The target was the Ig-like V-type domain of human cell adhesion molecule 2.

Target sequence: PLTQNVTVVEGGTAILTCRVDQNDNTSLQWSNPAQQTLYFDDKKALRDNRIELVRASWHELSISVSDVSLSDEGQYTCSLFTMPVKTSKAYLT

Starting binder sequence: SNSLPRAAQIGIVMGLRGELRFLIKNDLATDKAILRVLKQILRFLQQNGKVEEDIKQFIRLMLMPLKNFSDPDDKEIISTVKKIRKKLAQ

The predicted pose of the binder on its target:
């Protein structure tokens, strides 16, 4: 999976985008620095109103985090449920 | 005990991933369904004393969404996850 680090001002909105070339009938996941699942494919896992789905397709999982604070800073992980697991990290600053 | 060959272990774990995906995507991830998947993971780890680290890491990834779709106060789910994590640390 392909991700990019994101820089956002406090109070702003960060968009975390994960792209894959091939999704061989498997799932994508975004998780936060505390290792909680935010989205599993198009299904919201963590009940945080600031986190919304931007796009979910076979090639992409994009989510948004609004009203960002210093507590949201850290390493977010996009995971592809393959054997072995494939991950890509995006640092939100 | 005798561990299954790596290829068979992968087949079982990928099947469990398939069940996890089915439950979540179809809004069928009830606490009972999640517990069934967790018990299958635990049984797999109990029956296979030799599991390579990449397979263990895949199981760790599977646990992440299962925890978020279940009642965090369900005692049987909590107990089963603890047993799974203990096996993964061995």
């Amino acid at each position: 999976p392909l991700t990019q680090n994101v820089t956002v001002v406090e109070g702003g909105t960060a968009i975390l985008t994960c792209r894959v070339d091939q999704n061989d009938n498997t799932s994508l996941q975004w998780s936060n620095p505390a290792q909680q699942t935010l989205y599993f494919d198009d299904k919201k896992a963590l009940r945080d109103n600031r986190i919304e789905l931007v796009r979910a397709s076979w090639h992409e999982l994009s989510i948004s985090v609004s009203d960002v604070s210093l507590s949201d800073e850290g390493q977010y992980t996009c995971s592809l449920f393959t054997m072995p697991v494939k991950t890509s990290k995006a640092y939100l600053t | 005990s005798n561990s299954l060959p790596r290829a068979a272990q992968i087949g079982i774990v990928m099947g469990l991933r398939g069940e996890l995906r089915f439950l979540i995507k179809n809004d069928l991830a009830t606490d009972k369904a999640i517990l069934r998947v967790l018990k299958q993971i635990l049984r797999f780890l109990q029956q296979n004393g030799k599991v390579e680290e990449d397979i263990k890491q895949f199981i760790r990834l599977m646990l992440m969404p299962l925890k978020n779709f279940s009642d965090p106060d369900d005692k049987e789910i909590i107990s089963t996850v603890k047993k799974i994590r203990k096996k993964l640390a061995q």

All structures and changes in binding described here were computed, and none was measured.

## Round 1: R21V + F69W

R21V + F69W reduced predicted binding, and the starting design remained the parent sequence. In binder helix 1, R21 had hydrogen-bonded to target N25 and rested against F40; valine, with no polar group, kept only the F40 contact. In helix 3, the larger W69 gained target F40 and K43 but left K44. Either the lost hydrogen bonding or the bulkier ring could have been responsible.

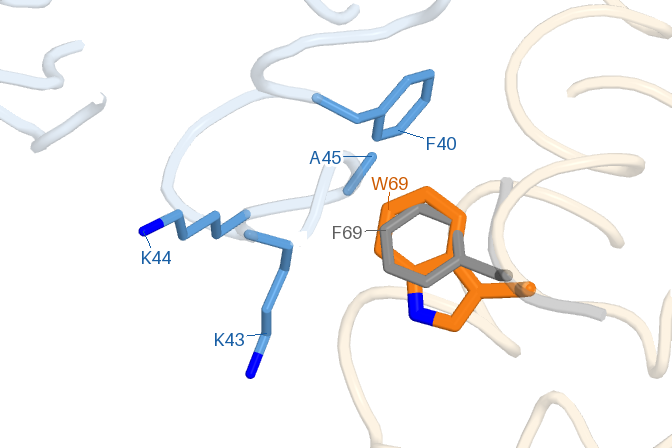
F69W near target F40, K43, K44 and A45, with the old side chain gray, the new one orange and target residues blue. The close-ups each come from a single predicted structure, whose polar contacts are dashed; some don't hold up in repeat predictions, and the text doesn't count them.

## Round 2: D27Q + L61I

With D27Q + L61I, predicted binding was essentially unchanged, and the parent sequence was kept. Neutral glutamine in the binder loop gave up the salt bridge from D27 to target K43. In helix 3, I61 lost target S79 but still covered F81 and V85, suggesting that these hydrophobic contacts mattered more than the salt bridge.

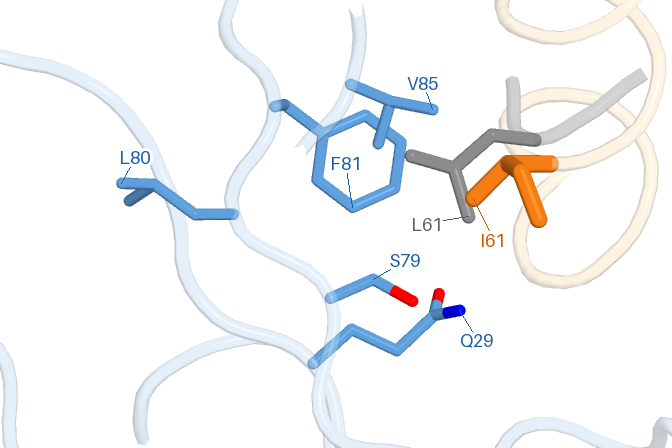
L61I beside target S79, F81 and V85.

## Round 3: R17Y + V81I

The R17Y + V81I variant ranked higher and became the parent sequence. In helix 1, R17 had hydrogen-bonded to target T26 and the F81 backbone. Tyrosine instead bonded to the side chain and backbone of S27 while lying against S27 and F81, as suits a ring tipped with a hydroxyl. Binder position 81, in helix 4, made no lasting target contact with either side chain, although an indirect contribution remained possible.

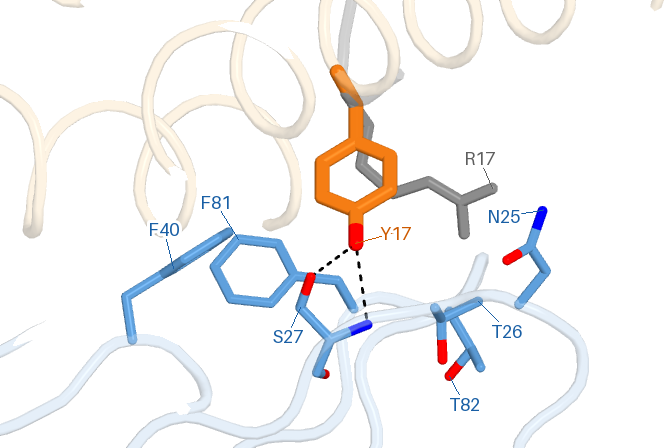
R17Y among target T26, S27 and F81.

## Round 4: I24T + F58S

I24T + F58S was predicted to bind worse and was discarded. F58, in binder helix 3, had spanned target F81, T82, M83 and V85. The small serine touched M83 and hydrogen-bonded to the V85 backbone, probably a poor exchange for the ring's nonpolar surface. In helix 1, T24 kept target F40 but lost K43, and binder Y17 also lost its hydrogen bonds to S27.

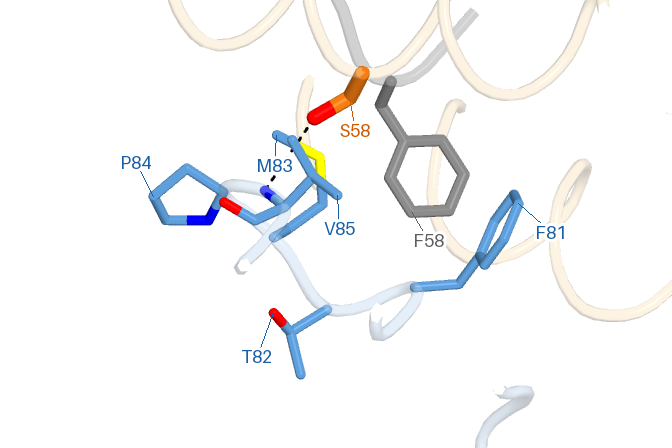
F58S facing target F81, T82, M83 and V85.

## Round 5: I10V + M62L

Predicted binding improved with I10V + M62L, and both mutations were carried forward. V10, in helix 1, met target M83 as isoleucine had. In helix 3, M62 had only grazed target F81, whereas the branched leucine settled against it. Binder Y17 and F69 also gained contact with target F40. Closer packing around these aromatic residues was a plausible cause, though neither mutation was tested alone.

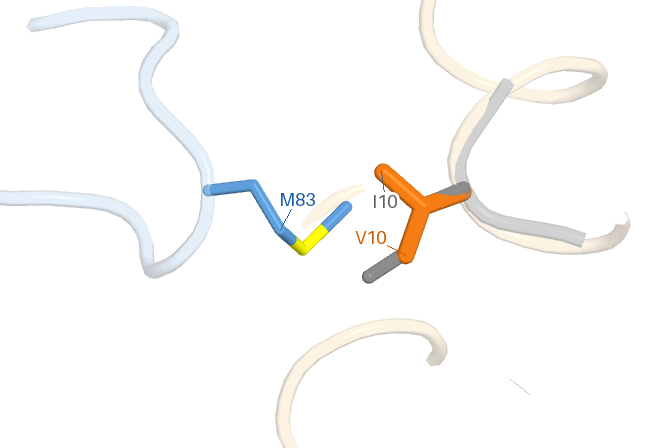
I10V next to target M83.

## Round 6: I24Q + N68H

I24Q + N68H was strongly disfavored by the calculation and was dropped. N68, in helix 3, had touched target Q36 and T37 and hydrogen-bonded to the T37 backbone. Histidine lay against Q36 and A45 and left T37 altogether. Q24 kept target F40 but lost K43. The ring may have fitted poorly at 68, or the polar glutamine may have been a poor partner for F40.

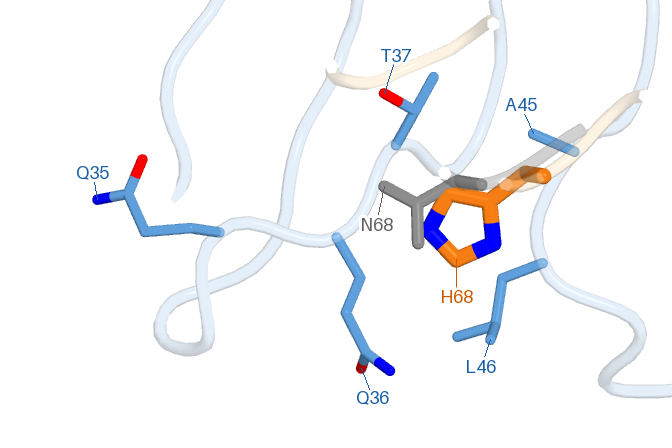
N68H near target Q36, T37 and A45.

## Round 7: V13I + L62M

V13I + L62M ranked lower, so the parent sequence stood. Position 13, in helix 1, only brushed target M83 as either valine or isoleucine. Restoring methionine at 62 loosened the contact with target F81, and binder Y17 lost its packing against S27 and F40. This supported a role for L62 in round 5.

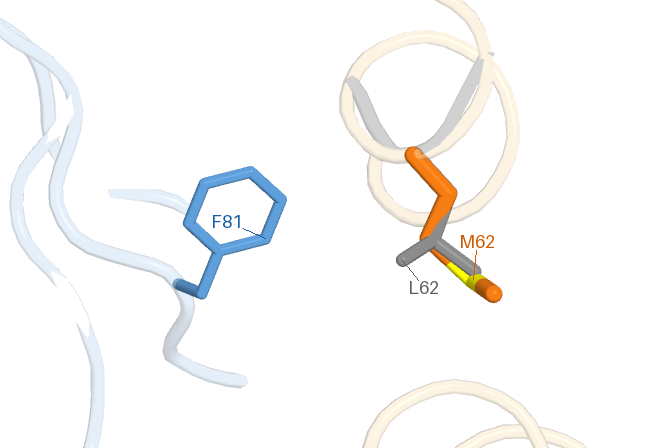
L62M beside target F81.

## Round 8: I24E + P65R

Predicted binding fell sharply with I24E + P65R, which was rejected. Binder I24 had lain against target F40 and K43, and P65, in helix 3, against F40 and F81. The variant could not be placed reliably on the target, so its contacts were unknown. Introducing charges beside these aromatic rings was a likely difficulty.

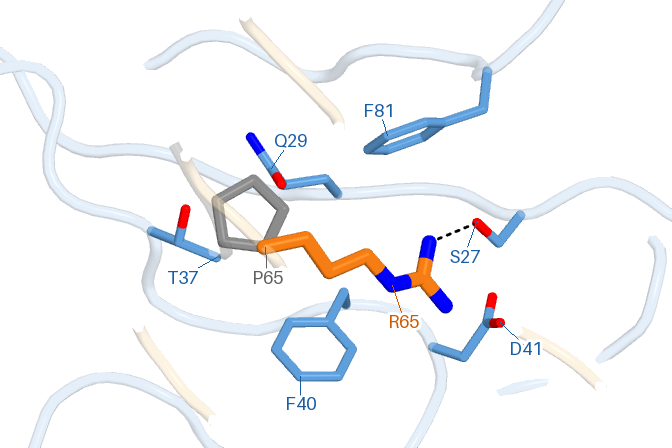
P65R, in an uncertain placement, with target T37, F40 and F81.

## Round 9: M64Y + P65Y

The helix 3 pair M64Y + P65Y ranked far lower and was not kept. Y64 retained target Q35 and added S31. Y65 reached T37, F40 and A45, and its backbone hydrogen-bonded to T37, but it lost proline's contact with F81. Binder F58 also lost V85, and L61 lost S79, suggesting that the added bulk disturbed the seating of the helix.

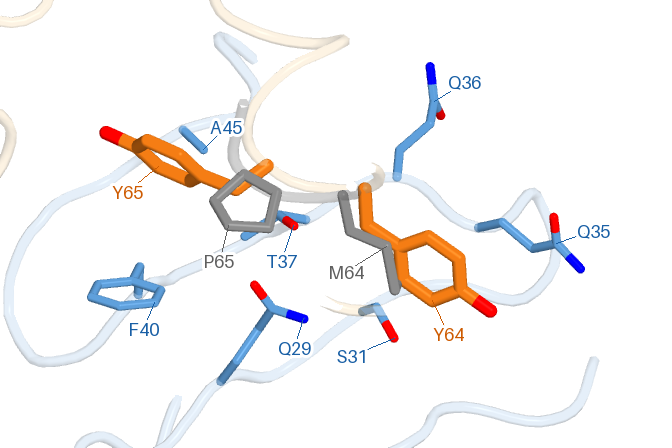
M64Y + P65Y near target S31, Q35, T37, F40 and A45.

## Round 10: F58R + L61V

F58R + L61V was predicted to bind much worse, leaving the parent sequence in place. R58 hydrogen-bonded to the backbone of target F81 and T82, but its packing was confined to M83 and V85. The shorter V61 kept F81 and V85 and lost S79. Since round 2 had tolerated that loss, the charge on a largely nonpolar patch was the likelier cause.

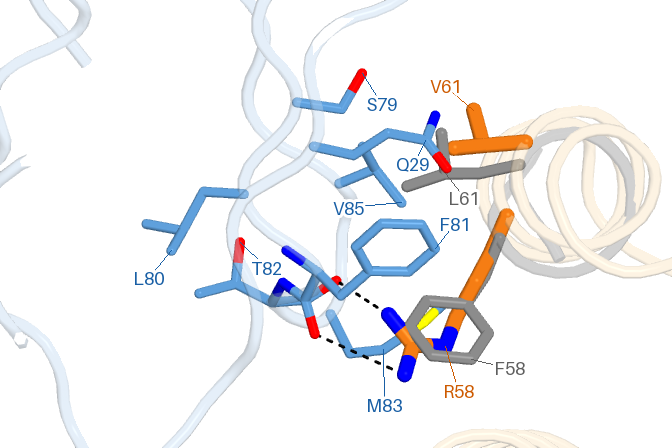
F58R + L61V against target F81, T82, M83 and V85.

## Round 11: K25R + L61I

K25R + L61I ranked level with the parent sequence and was not adopted. Binder K25, in helix 1, had scarcely reached target K43; arginine formed a salt bridge with D41 and a hydrogen bond to target N25. I61 again kept F81 and V85 without S79. The new polar contacts brought no net gain, perhaps because water competed for them or because small packing losses offset them.

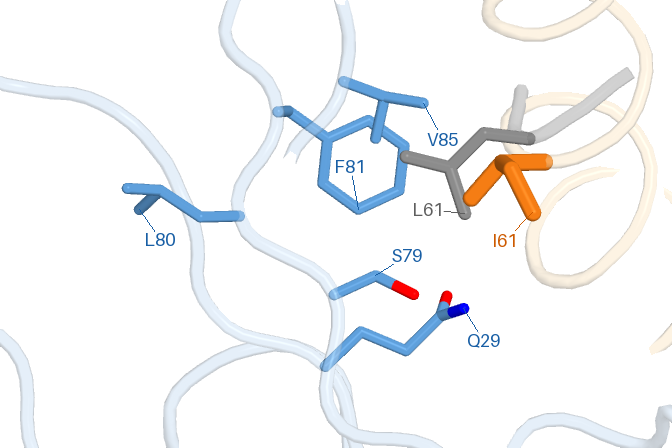
L61I with target S79, F81 and V85.

## Round 12: D27R + P65A

D27R + P65A left predicted binding about the same, and the parent sequence was retained. R27 replaced the salt bridge to target K43 with a nearby like charge, again suggesting that the bridge contributed little. A65 only skimmed target Q29, T37 and F40, so a small residue seemed acceptable there. Binder N68 lost its hydrogen bond to T37, making that loss alone an unlikely explanation for round 6.

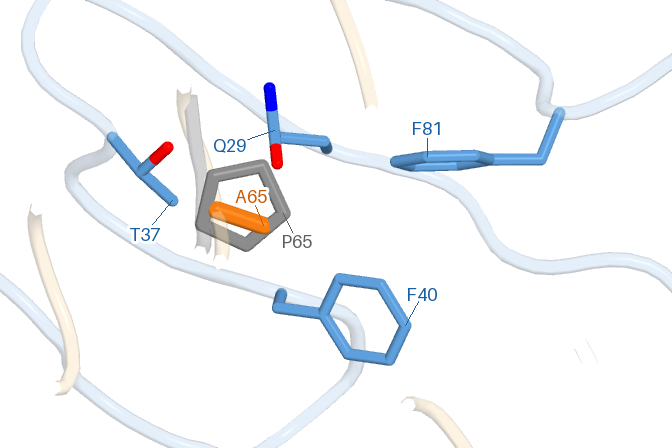
P65A near target Q29, T37, F40 and F81.

## Round 13: V13Y + Q57I

The calculation disfavored V13Y + Q57I, and it was set aside. Y13 found no stable target contact, while I57, in helix 3, turned glutamine's slight touch on target V85 into hydrophobic packing. Binder L62 lost its contact with F81, which may have contributed, but the contacts at the mutated positions did not explain the decline.

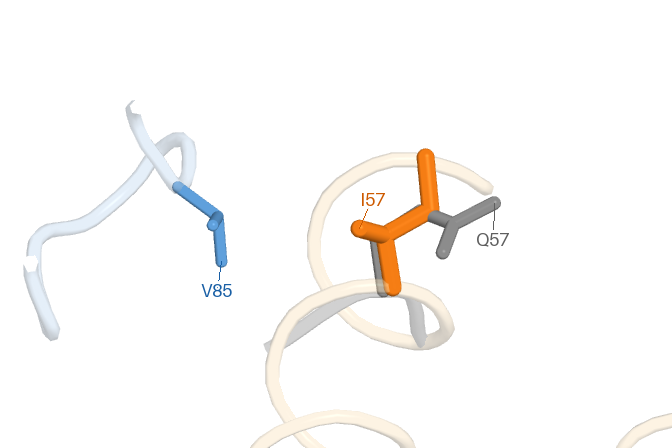
Q57I beside target V85.

## Round 14: L62I + F69M

L62I + F69M lowered predicted binding and was not carried forward. Isoleucine, branching closer to the backbone than leucine, hardly reached target F81. Binder F69 had covered target F40, K43, K44 and A45, whereas the flexible methionine met only A45. P65 also lost F40 and F81, so thinner packing along helix 3 was a reasonable explanation.

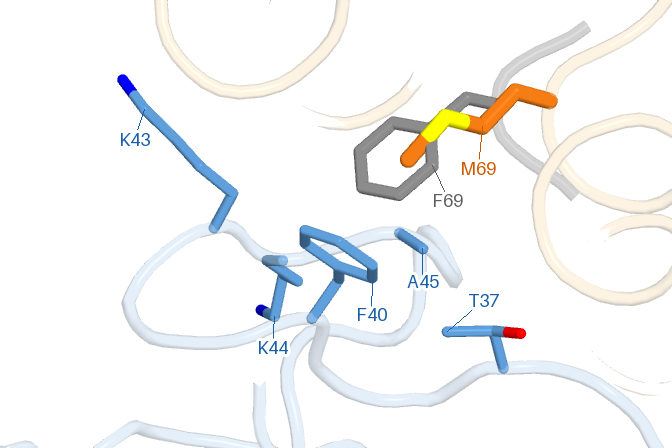
F69M near target F40, K43, K44 and A45.

## Round 15: L62M + I81V

Reverting to the starting residues with L62M + I81V greatly reduced predicted binding, and the parent sequence stayed. M62 again made only marginal contact with target F81, while binder position 81 remained without a steady partner. The drop exceeded that of round 7, hinting that I81 helped indirectly, perhaps by stabilizing the binder's fold; the contacts did not show how.

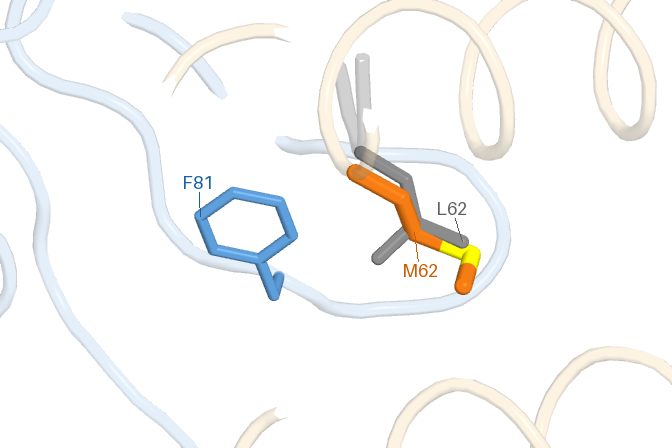
L62M facing target F81.

## Round 16: Y17V + F58H

The Y17V + F58H variant was predicted to bind worse and was discarded. V17 kept target F81 but lost F40 and all contact with S27, including the hydrogen bonds. H58 preserved much of phenylalanine's footprint and hydrogen-bonded to the target T82 backbone. Either the missing tyrosine or the more polar ring at 58 could have accounted for the result.

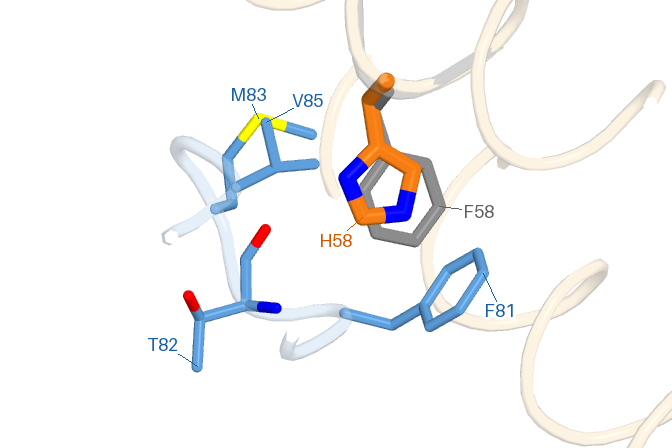
F58H among target F81, T82, M83 and V85.

## Round 17: F58Y + L62A

F58Y + L62A ranked much lower and was rejected. Y58 kept phenylalanine's contacts and added a hydrogen bond to the target F81 backbone, but A62 was too short to pack against F81. Binder Y17 also lost part of its hold on S27. Removing leucine probably contributed, although the new hydroxyl might have carried its own cost.

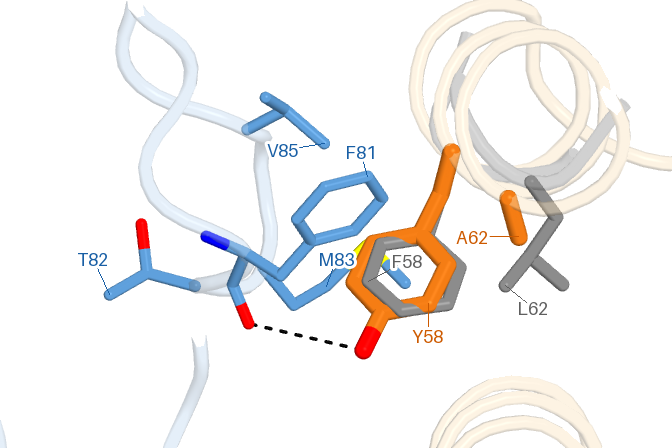
F58Y + L62A around target F81, T82, M83 and V85.

## Round 18: V10I + L61G

Predicted binding was reduced by V10I + L61G, and neither mutation was kept. I10, though larger than valine, made only glancing contact with target M83. G61 lost target S79 and V85 and scarcely met F81. Glycine removed a hydrophobic side chain and tends to destabilize helices, making it the more likely cause.

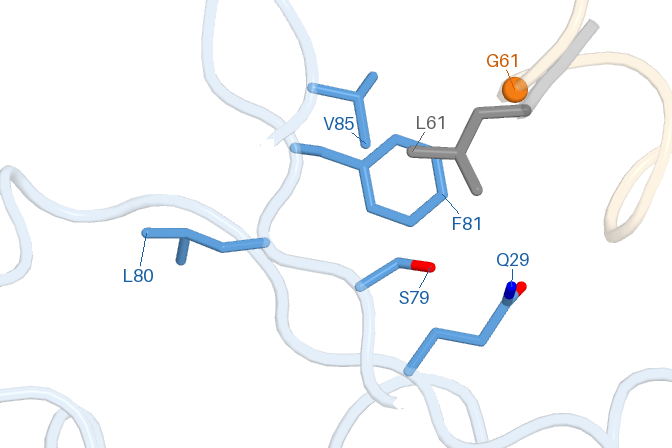
L61G near target S79, F81 and V85.

## What the predictions favored

The best design was the parent sequence from round 5, carrying I10V + R17Y + M62L + V81I. It was predicted to bind far better than the starting design, with a confidently modelled interface.

Final binder sequence: SNSLPRAAQVGIVMGLYGELRFLIKNDLATDKAILRVLKQILRFLQQNGKVEEDIKQFIRLLLMPLKNFSDPDDKEIISTIKKIRKKLAQ

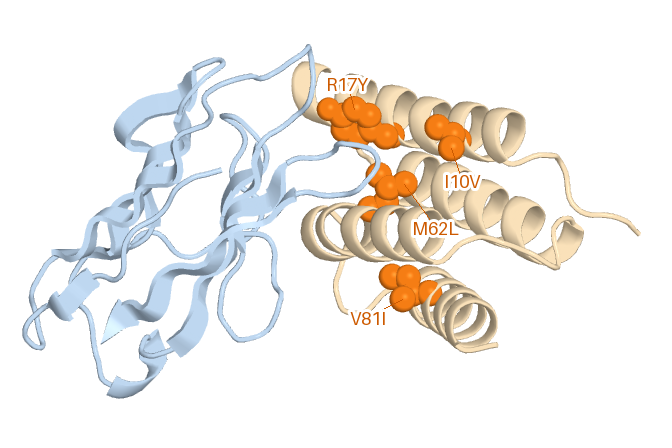
The final complex, with the target pale blue, the binder pale orange and side chains that differ from the start as orange spheres.

The predictions favored close hydrophobic packing over target F40, F81, M83 and V85, although paired mutations left individual contributions uncertain. In binder helix 3, this meant phenylalanine at 58, leucine or isoleucine at 61, leucine at 62, a small proline or alanine at 65, and phenylalanine at 69, with N68 beside target T37. In helix 1, they favored valine at 10 against M83, isoleucine at 24 against F40, and Y17 and R21, which combined packing with hydrogen bonds to target S27 and N25, respectively. Isoleucine was also preferred at binder position 81, despite its lack of steady target contact.

Variants with polar or charged replacements at binder positions 24 or 58, bulky residues at 65, glycine at 61 or anything tried in place of L62 were disfavored. Salt bridges from positions 25 and 27 appeared to matter little, and new hydrogen bonds did not rescue variants that gave up hydrophobic packing.